Biochemist: How does a nanobody grip a site where greasy and aromatic side chains lie among charged ones, spread over strands and loops? The target is a VOC domain-containing protein from Microbacteriaceae.

Target: MKPTYIYLPTDDLARSSRYYRETLGLEEAWREGDDTVAFAVPGGGLQLMLSTAPGAQGVMYLVPSVQQFLDSRHAITVVSPPEAIPGGVVVGLEDVSGNAFYVFDQVDPEAPAGS

Starting nanobody: QVQLQESGGGLVQAGGSLRLSCAASGTLSDLNVRGWYRQAPGKEREFVATIIDDDFPGYADSVKGRFTISRDNAKNTVYLQMNSLKPEDTAVYYCAVRVGPFSSRVYWGQGTQVTVSS

Structural biologist: It has to cover nonpolar surface while leaving polar groups with partners or water. All structures and outcomes here are computed predictions, not measurements. Numbering runs sequentially along each chain, without an antibody scheme.

Biochemist: Does the F102S mutant, in CDR3, bind more tightly than the starting sequence?

Structural biologist: No, predicted binding is far weaker. The phenylalanine nestles among the target's Y5, W30, M49, M60, I85, V90 and F104. Small, polar serine presumably cannot fill that hydrophobic pocket, though the mutant cannot be placed reliably.

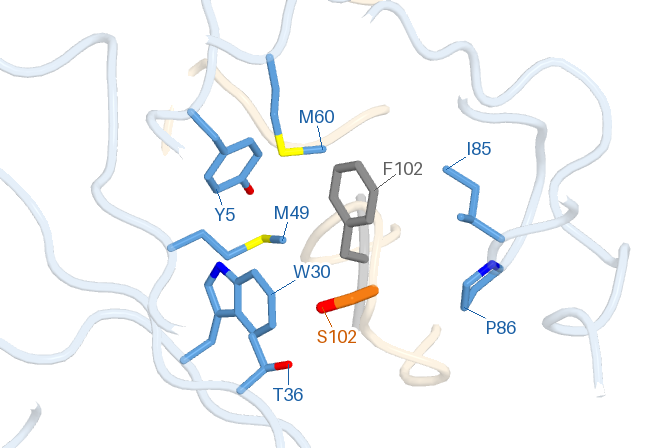
F102S, old side chain gray and new orange, with target residues including Y5, W30 and M49 in blue. Each close-up shows one of several predicted models, with close polar atoms joined by dashes; the text counts only contacts that most of the models share.

Biochemist: Does G58Y, in CDR2, weaken or strengthen the association?

Structural biologist: It strengthens the modelled association. Glycine has no lasting contact, whereas tyrosine lies against target Q106 and V107 and hydrogen-bonds to the V63 backbone. That apparently outweighs losing binder S29's hydrogen bond to target Q47. This mutant becomes the parent sequence.

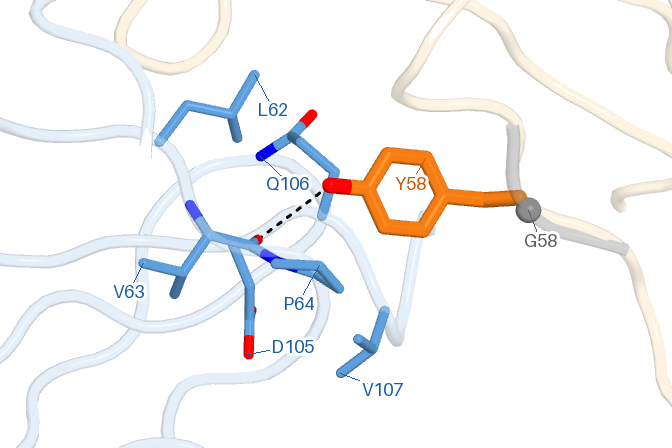
G58Y with target V63, Q106 and V107.

Biochemist: Which way does binding move with V99L, in CDR3?

Structural biologist: Upward, in the prediction. Both side chains touch target W30, but the longer leucine may fit its indole ring better. L99 joins the parent sequence.

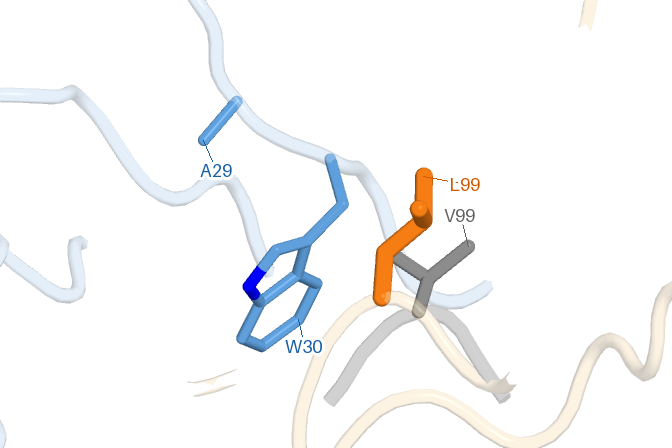
V99L with target A29 and W30.

Biochemist: Does S103Y, in the same loop, disrupt association?

Structural biologist: No, computed association is about the same. Tyrosine keeps serine's contact with target W30 and also reaches R31, without evident benefit. The parent sequence stands.

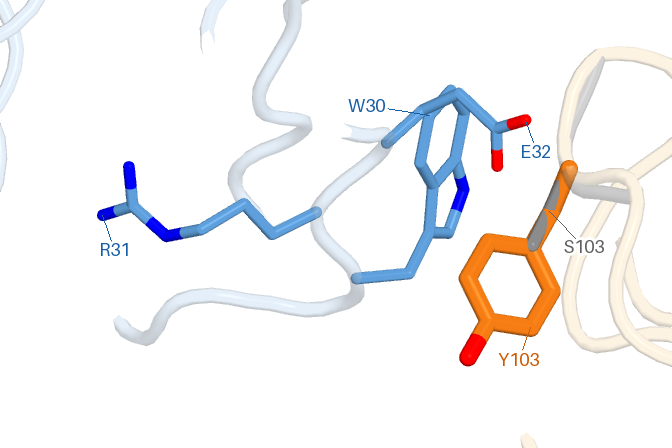
S103Y with target W30, R31 and E32.

Biochemist: Does F56I, in CDR2, tighten binding?

Structural biologist: No, predicted binding is weaker. The ring spans target K2, L62, V63 and P64; isoleucine reaches only L62, and binder Y58 loses its hydrogen bond. A broad, flat side chain seems to suit this patch.

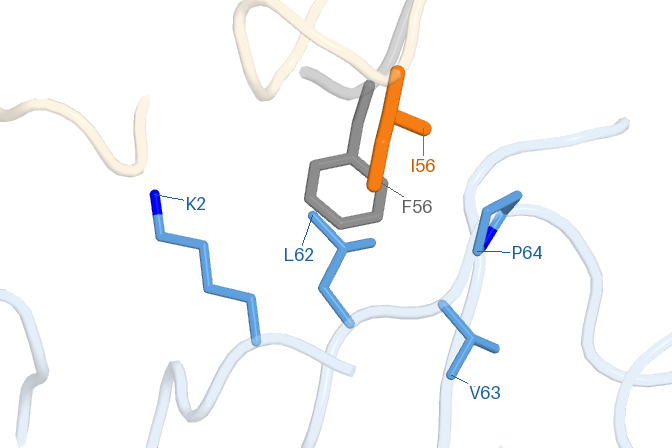
F56I with target K2, L62, V63 and P64.

Biochemist: Does D53Y, also in CDR2, weaken or strengthen association?

Structural biologist: It is predicted to weaken it. Tyrosine adds contact with target L62 and hydrogen bonds to T4 and the G45 backbone, but gives up aspartate's salt bridge to K2. In this parent sequence, the trade appears unfavorable.

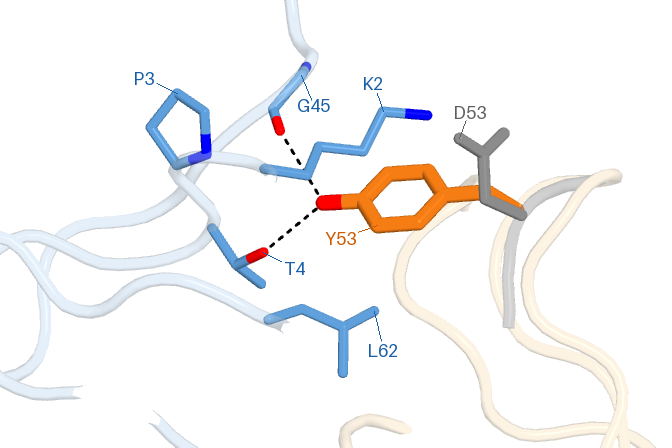
D53Y with target K2, T4, G45 and L62.

Biochemist: Where does binding go with G100R, in CDR3?

Structural biologist: Downward, as modelled. Glycine grazes target Y5 and W30; arginine rests on W30, hydrogen-bonds to the R31 backbone and forms a salt bridge with E32. But the nanobody shifts, and its L31 leaves target T4, Y5 and Q47, which may cost more than the new contacts repay.

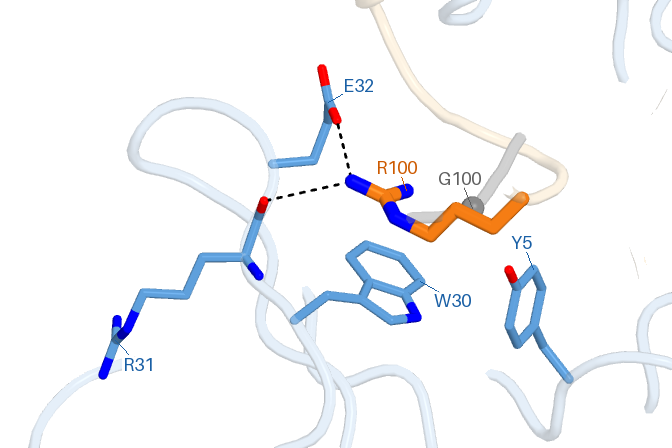
G100R with target Y5, W30, R31 and E32.

Biochemist: Does D30S, in CDR1, disrupt the complex?

Structural biologist: No, predicted association is essentially unaffected. Aspartate has no persistent contact, and serine only brushes target K2 and G45. The parent sequence keeps D30.

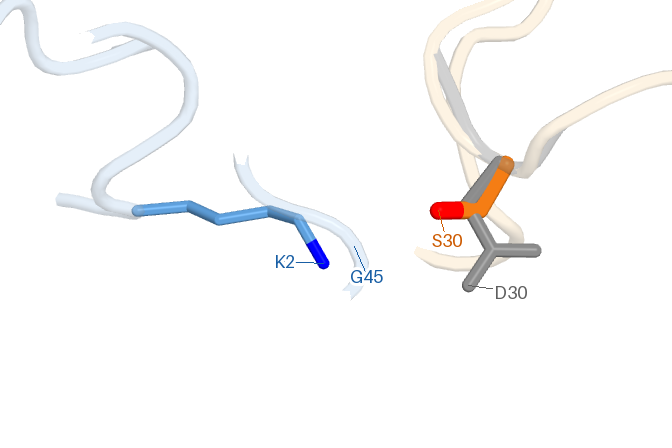
D30S with target K2 and G45.

Biochemist: Does the L99G mutant bind more tightly?

Structural biologist: No, computed binding is far weaker. Glycine hardly reaches target W30, which leucine covers. With valine falling between them, nonpolar reach toward that ring seems to matter.

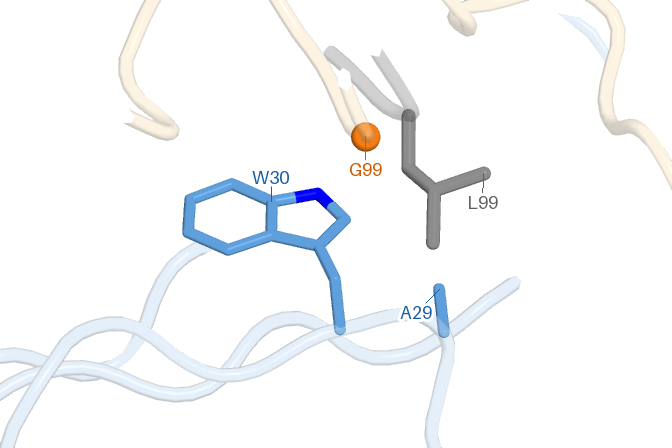
L99G with target A29 and W30.

Biochemist: Do L28I, D54E and S103A together weaken or strengthen association?

Structural biologist: Neither, in the prediction, so none is kept. Binder positions 28 in CDR1 and 54 in CDR2 make no stable contact before or after, and alanine touches target W30 as serine does.

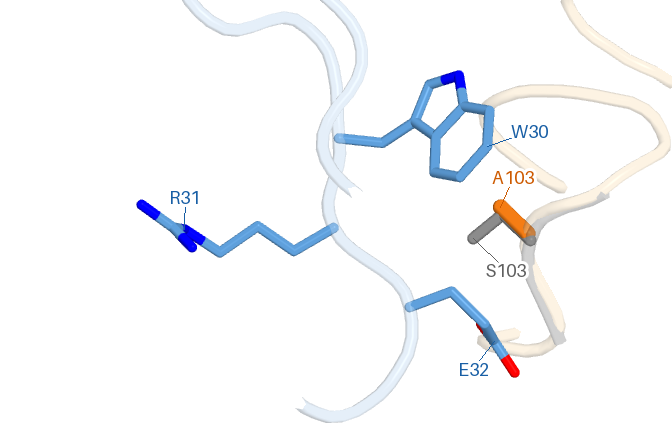
S103A with target W30, R31 and E32.

Biochemist: Which way does binding move with S29D, F102A and R105K?

Structural biologist: Sharply downward, as predicted. In CDR1, D29 gains a hydrogen bond to target Q47; in CDR3, K105 loses arginine's faint touch on target E32. Alanine makes a backbone hydrogen bond to target Q106 but vacates the hydrophobic pocket. Given F102S, that vacancy is the likeliest cause, though this mutant doesn't isolate it.

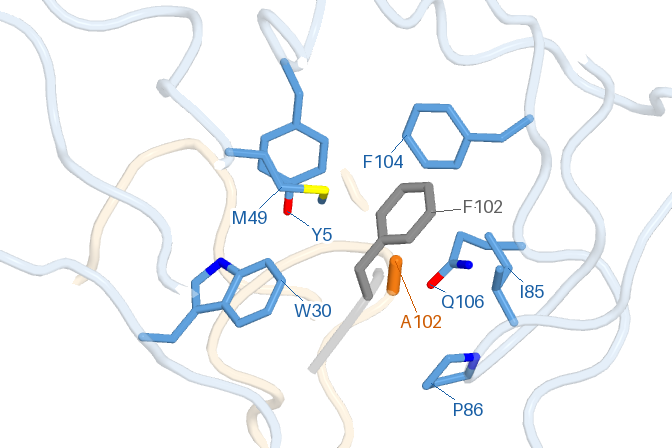
F102A with target Y5, W30, M49, F104 and Q106.

Biochemist: Do N32S, D53Y and S103Y together disrupt association?

Structural biologist: No, they promote modelled association, and all three enter the parent sequence. Y53 again hydrogen-bonds to target T4 and the G45 backbone, but now binder D55 takes over the salt bridge to target K2. Binder P101's backbone gains a hydrogen bond to target Y5, and Y103 rests on target W30. Position 32, in CDR1, has no steady contact either way. The replacement salt bridge may explain why Y53 is now accommodated, but no single mutation can claim the gain.

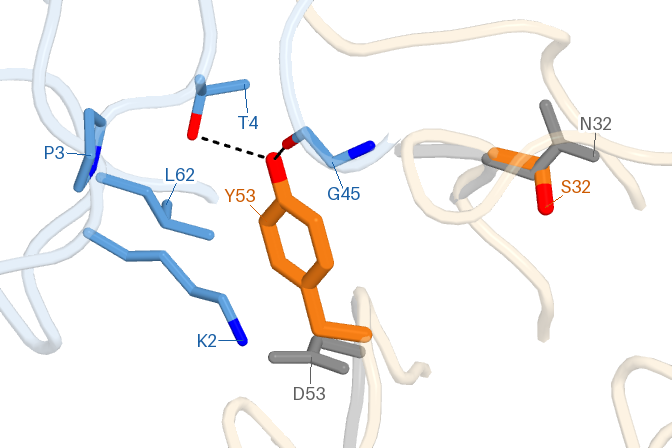
D53Y and N32S with target K2, T4, G45 and L62.

Biochemist: Does P57I, in CDR2, tighten binding?

Structural biologist: No, predicted binding is far weaker. Neither residue holds a target contact, yet binder Y53 loses its hold on target K2, T4 and G45, meeting F104 and Q106 instead. Proline's rigid backbone may set the loop's shape.

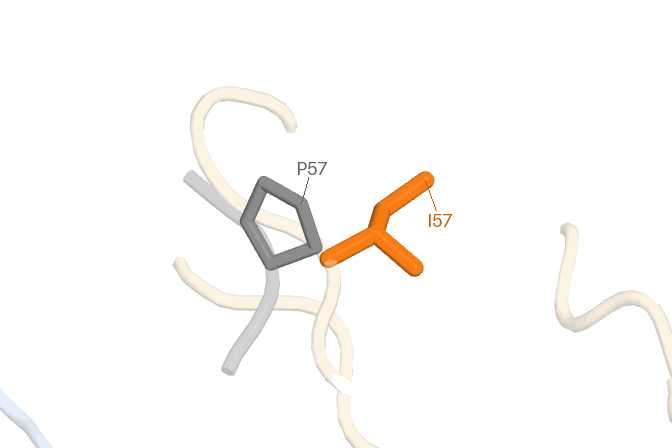
P57I, with no target residue near enough to draw.

Biochemist: Does D30S weaken or strengthen association in the current parent sequence?

Structural biologist: It greatly weakens the computed association. Either residue merely skims target G45, so local contacts don't explain it. Elsewhere, binder Y53 and P101 lose their hydrogen bonds to target T4 and Y5. A mutation that is neutral in one background can be costly in another.

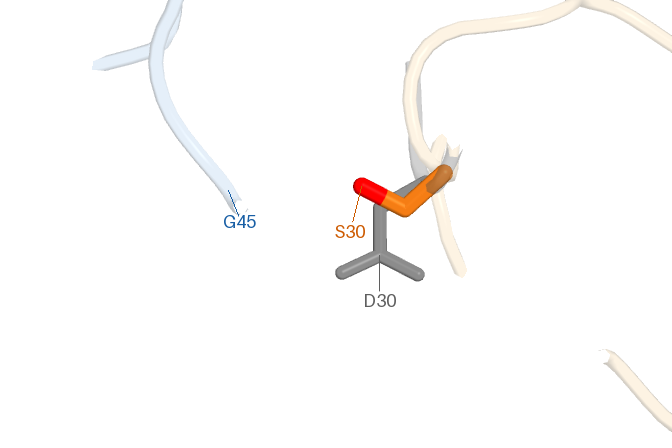
D30S with target G45.

Biochemist: Where does binding go with F56L?

Structural biologist: Downward, in the model. Leucine keeps target L62 and P64 but misses K2 and V63, and binder Y53 and Y58 both lose hydrogen bonds to the target backbone. As with isoleucine, hydrophobicity alone seems not to replace the ring.

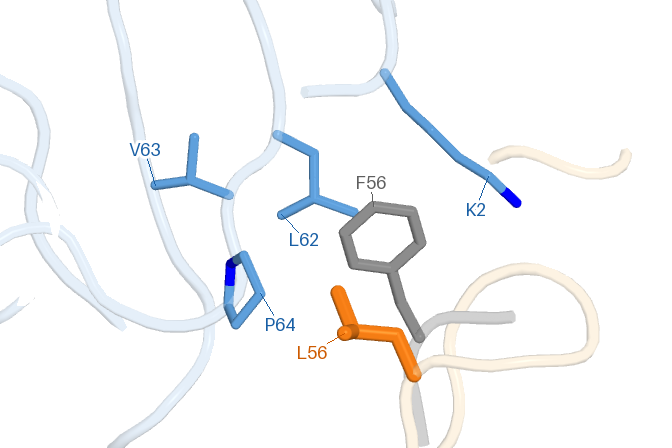
F56L with target K2, L62, V63 and P64.

Biochemist: Do L28I, S29D and V106T together disrupt association?

Structural biologist: Yes, predicted association suffers. I28 stays uninvolved, D29 hydrogen-bonds to target Q47, and T106 in CDR3 gains contact with target P112. Binder P101 loses its hydrogen bond to target Y5, which may contribute, but the contacts single out no mutation.

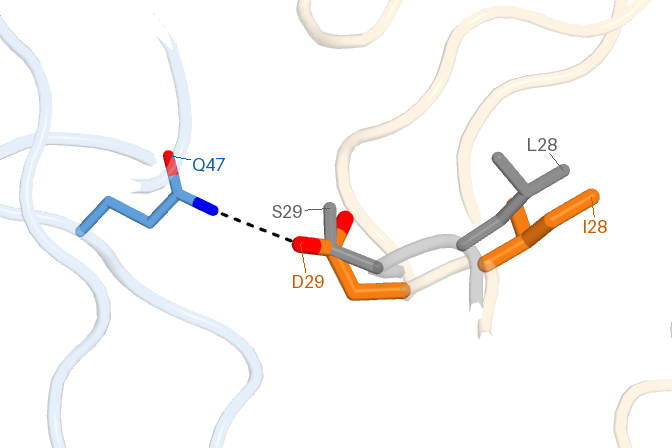
S29D and L28I with target Q47.

Biochemist: Does the Y53L mutant bind more tightly?

Structural biologist: No, predicted binding is essentially unchanged, and Y53 stays. Leucine touches only target K2 and lacks the hydrogen bonds to T4 and G45, suggesting that these bring little net benefit.

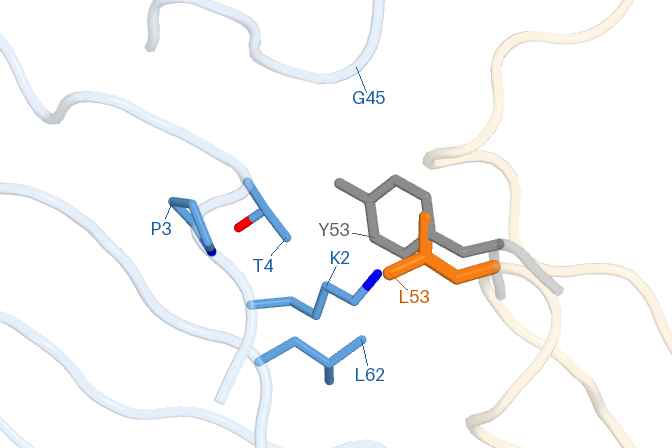
Y53L with target K2, T4, G45 and L62.

Biochemist: Which design comes out best overall?

Structural biologist: The one carrying N32S, D53Y, G58Y, V99L and S103Y. It is predicted to bind far better than the start, with a confidently modelled interface.

Final nanobody: QVQLQESGGGLVQAGGSLRLSCAASGTLSDLSVRGWYRQAPGKEREFVATIIYDDFPYYADSVKGRFTISRDNAKNTVYLQMNSLKPEDTAVYYCAVRLGPFYSRVYWGQGTQVTVSS

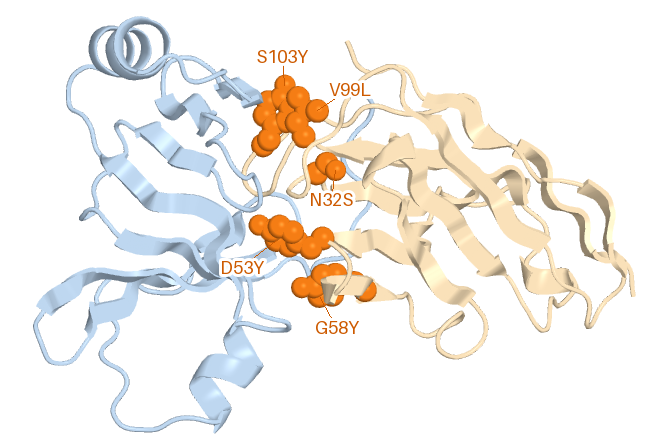
The final complex, target pale blue and binder pale orange, with side chains that differ from the start as orange spheres.

Biochemist: So what does this target want from a binder?

Structural biologist: In CDR3, the predictions favor phenylalanine at 102 to fill the hydrophobic pocket and leucine at 99 against target W30. In CDR2, they favor aromatic F56 and Y58 around target L62 to P64, with proline between them, and an acidic side chain at 53 or 55 paired with target K2.

Binder L31 adds nonpolar contact, while R98 and S104 hydrogen-bond to target Q106 and E32 respectively, though none of the three is varied. Position 103 tolerates small or aromatic side chains.

The predictions argue against small residues at 99 or 102, aliphatic replacements at 56, and arginine in place of G100. They also favor keeping P57 and, in the final background, D30, even though neither makes much contact with the target.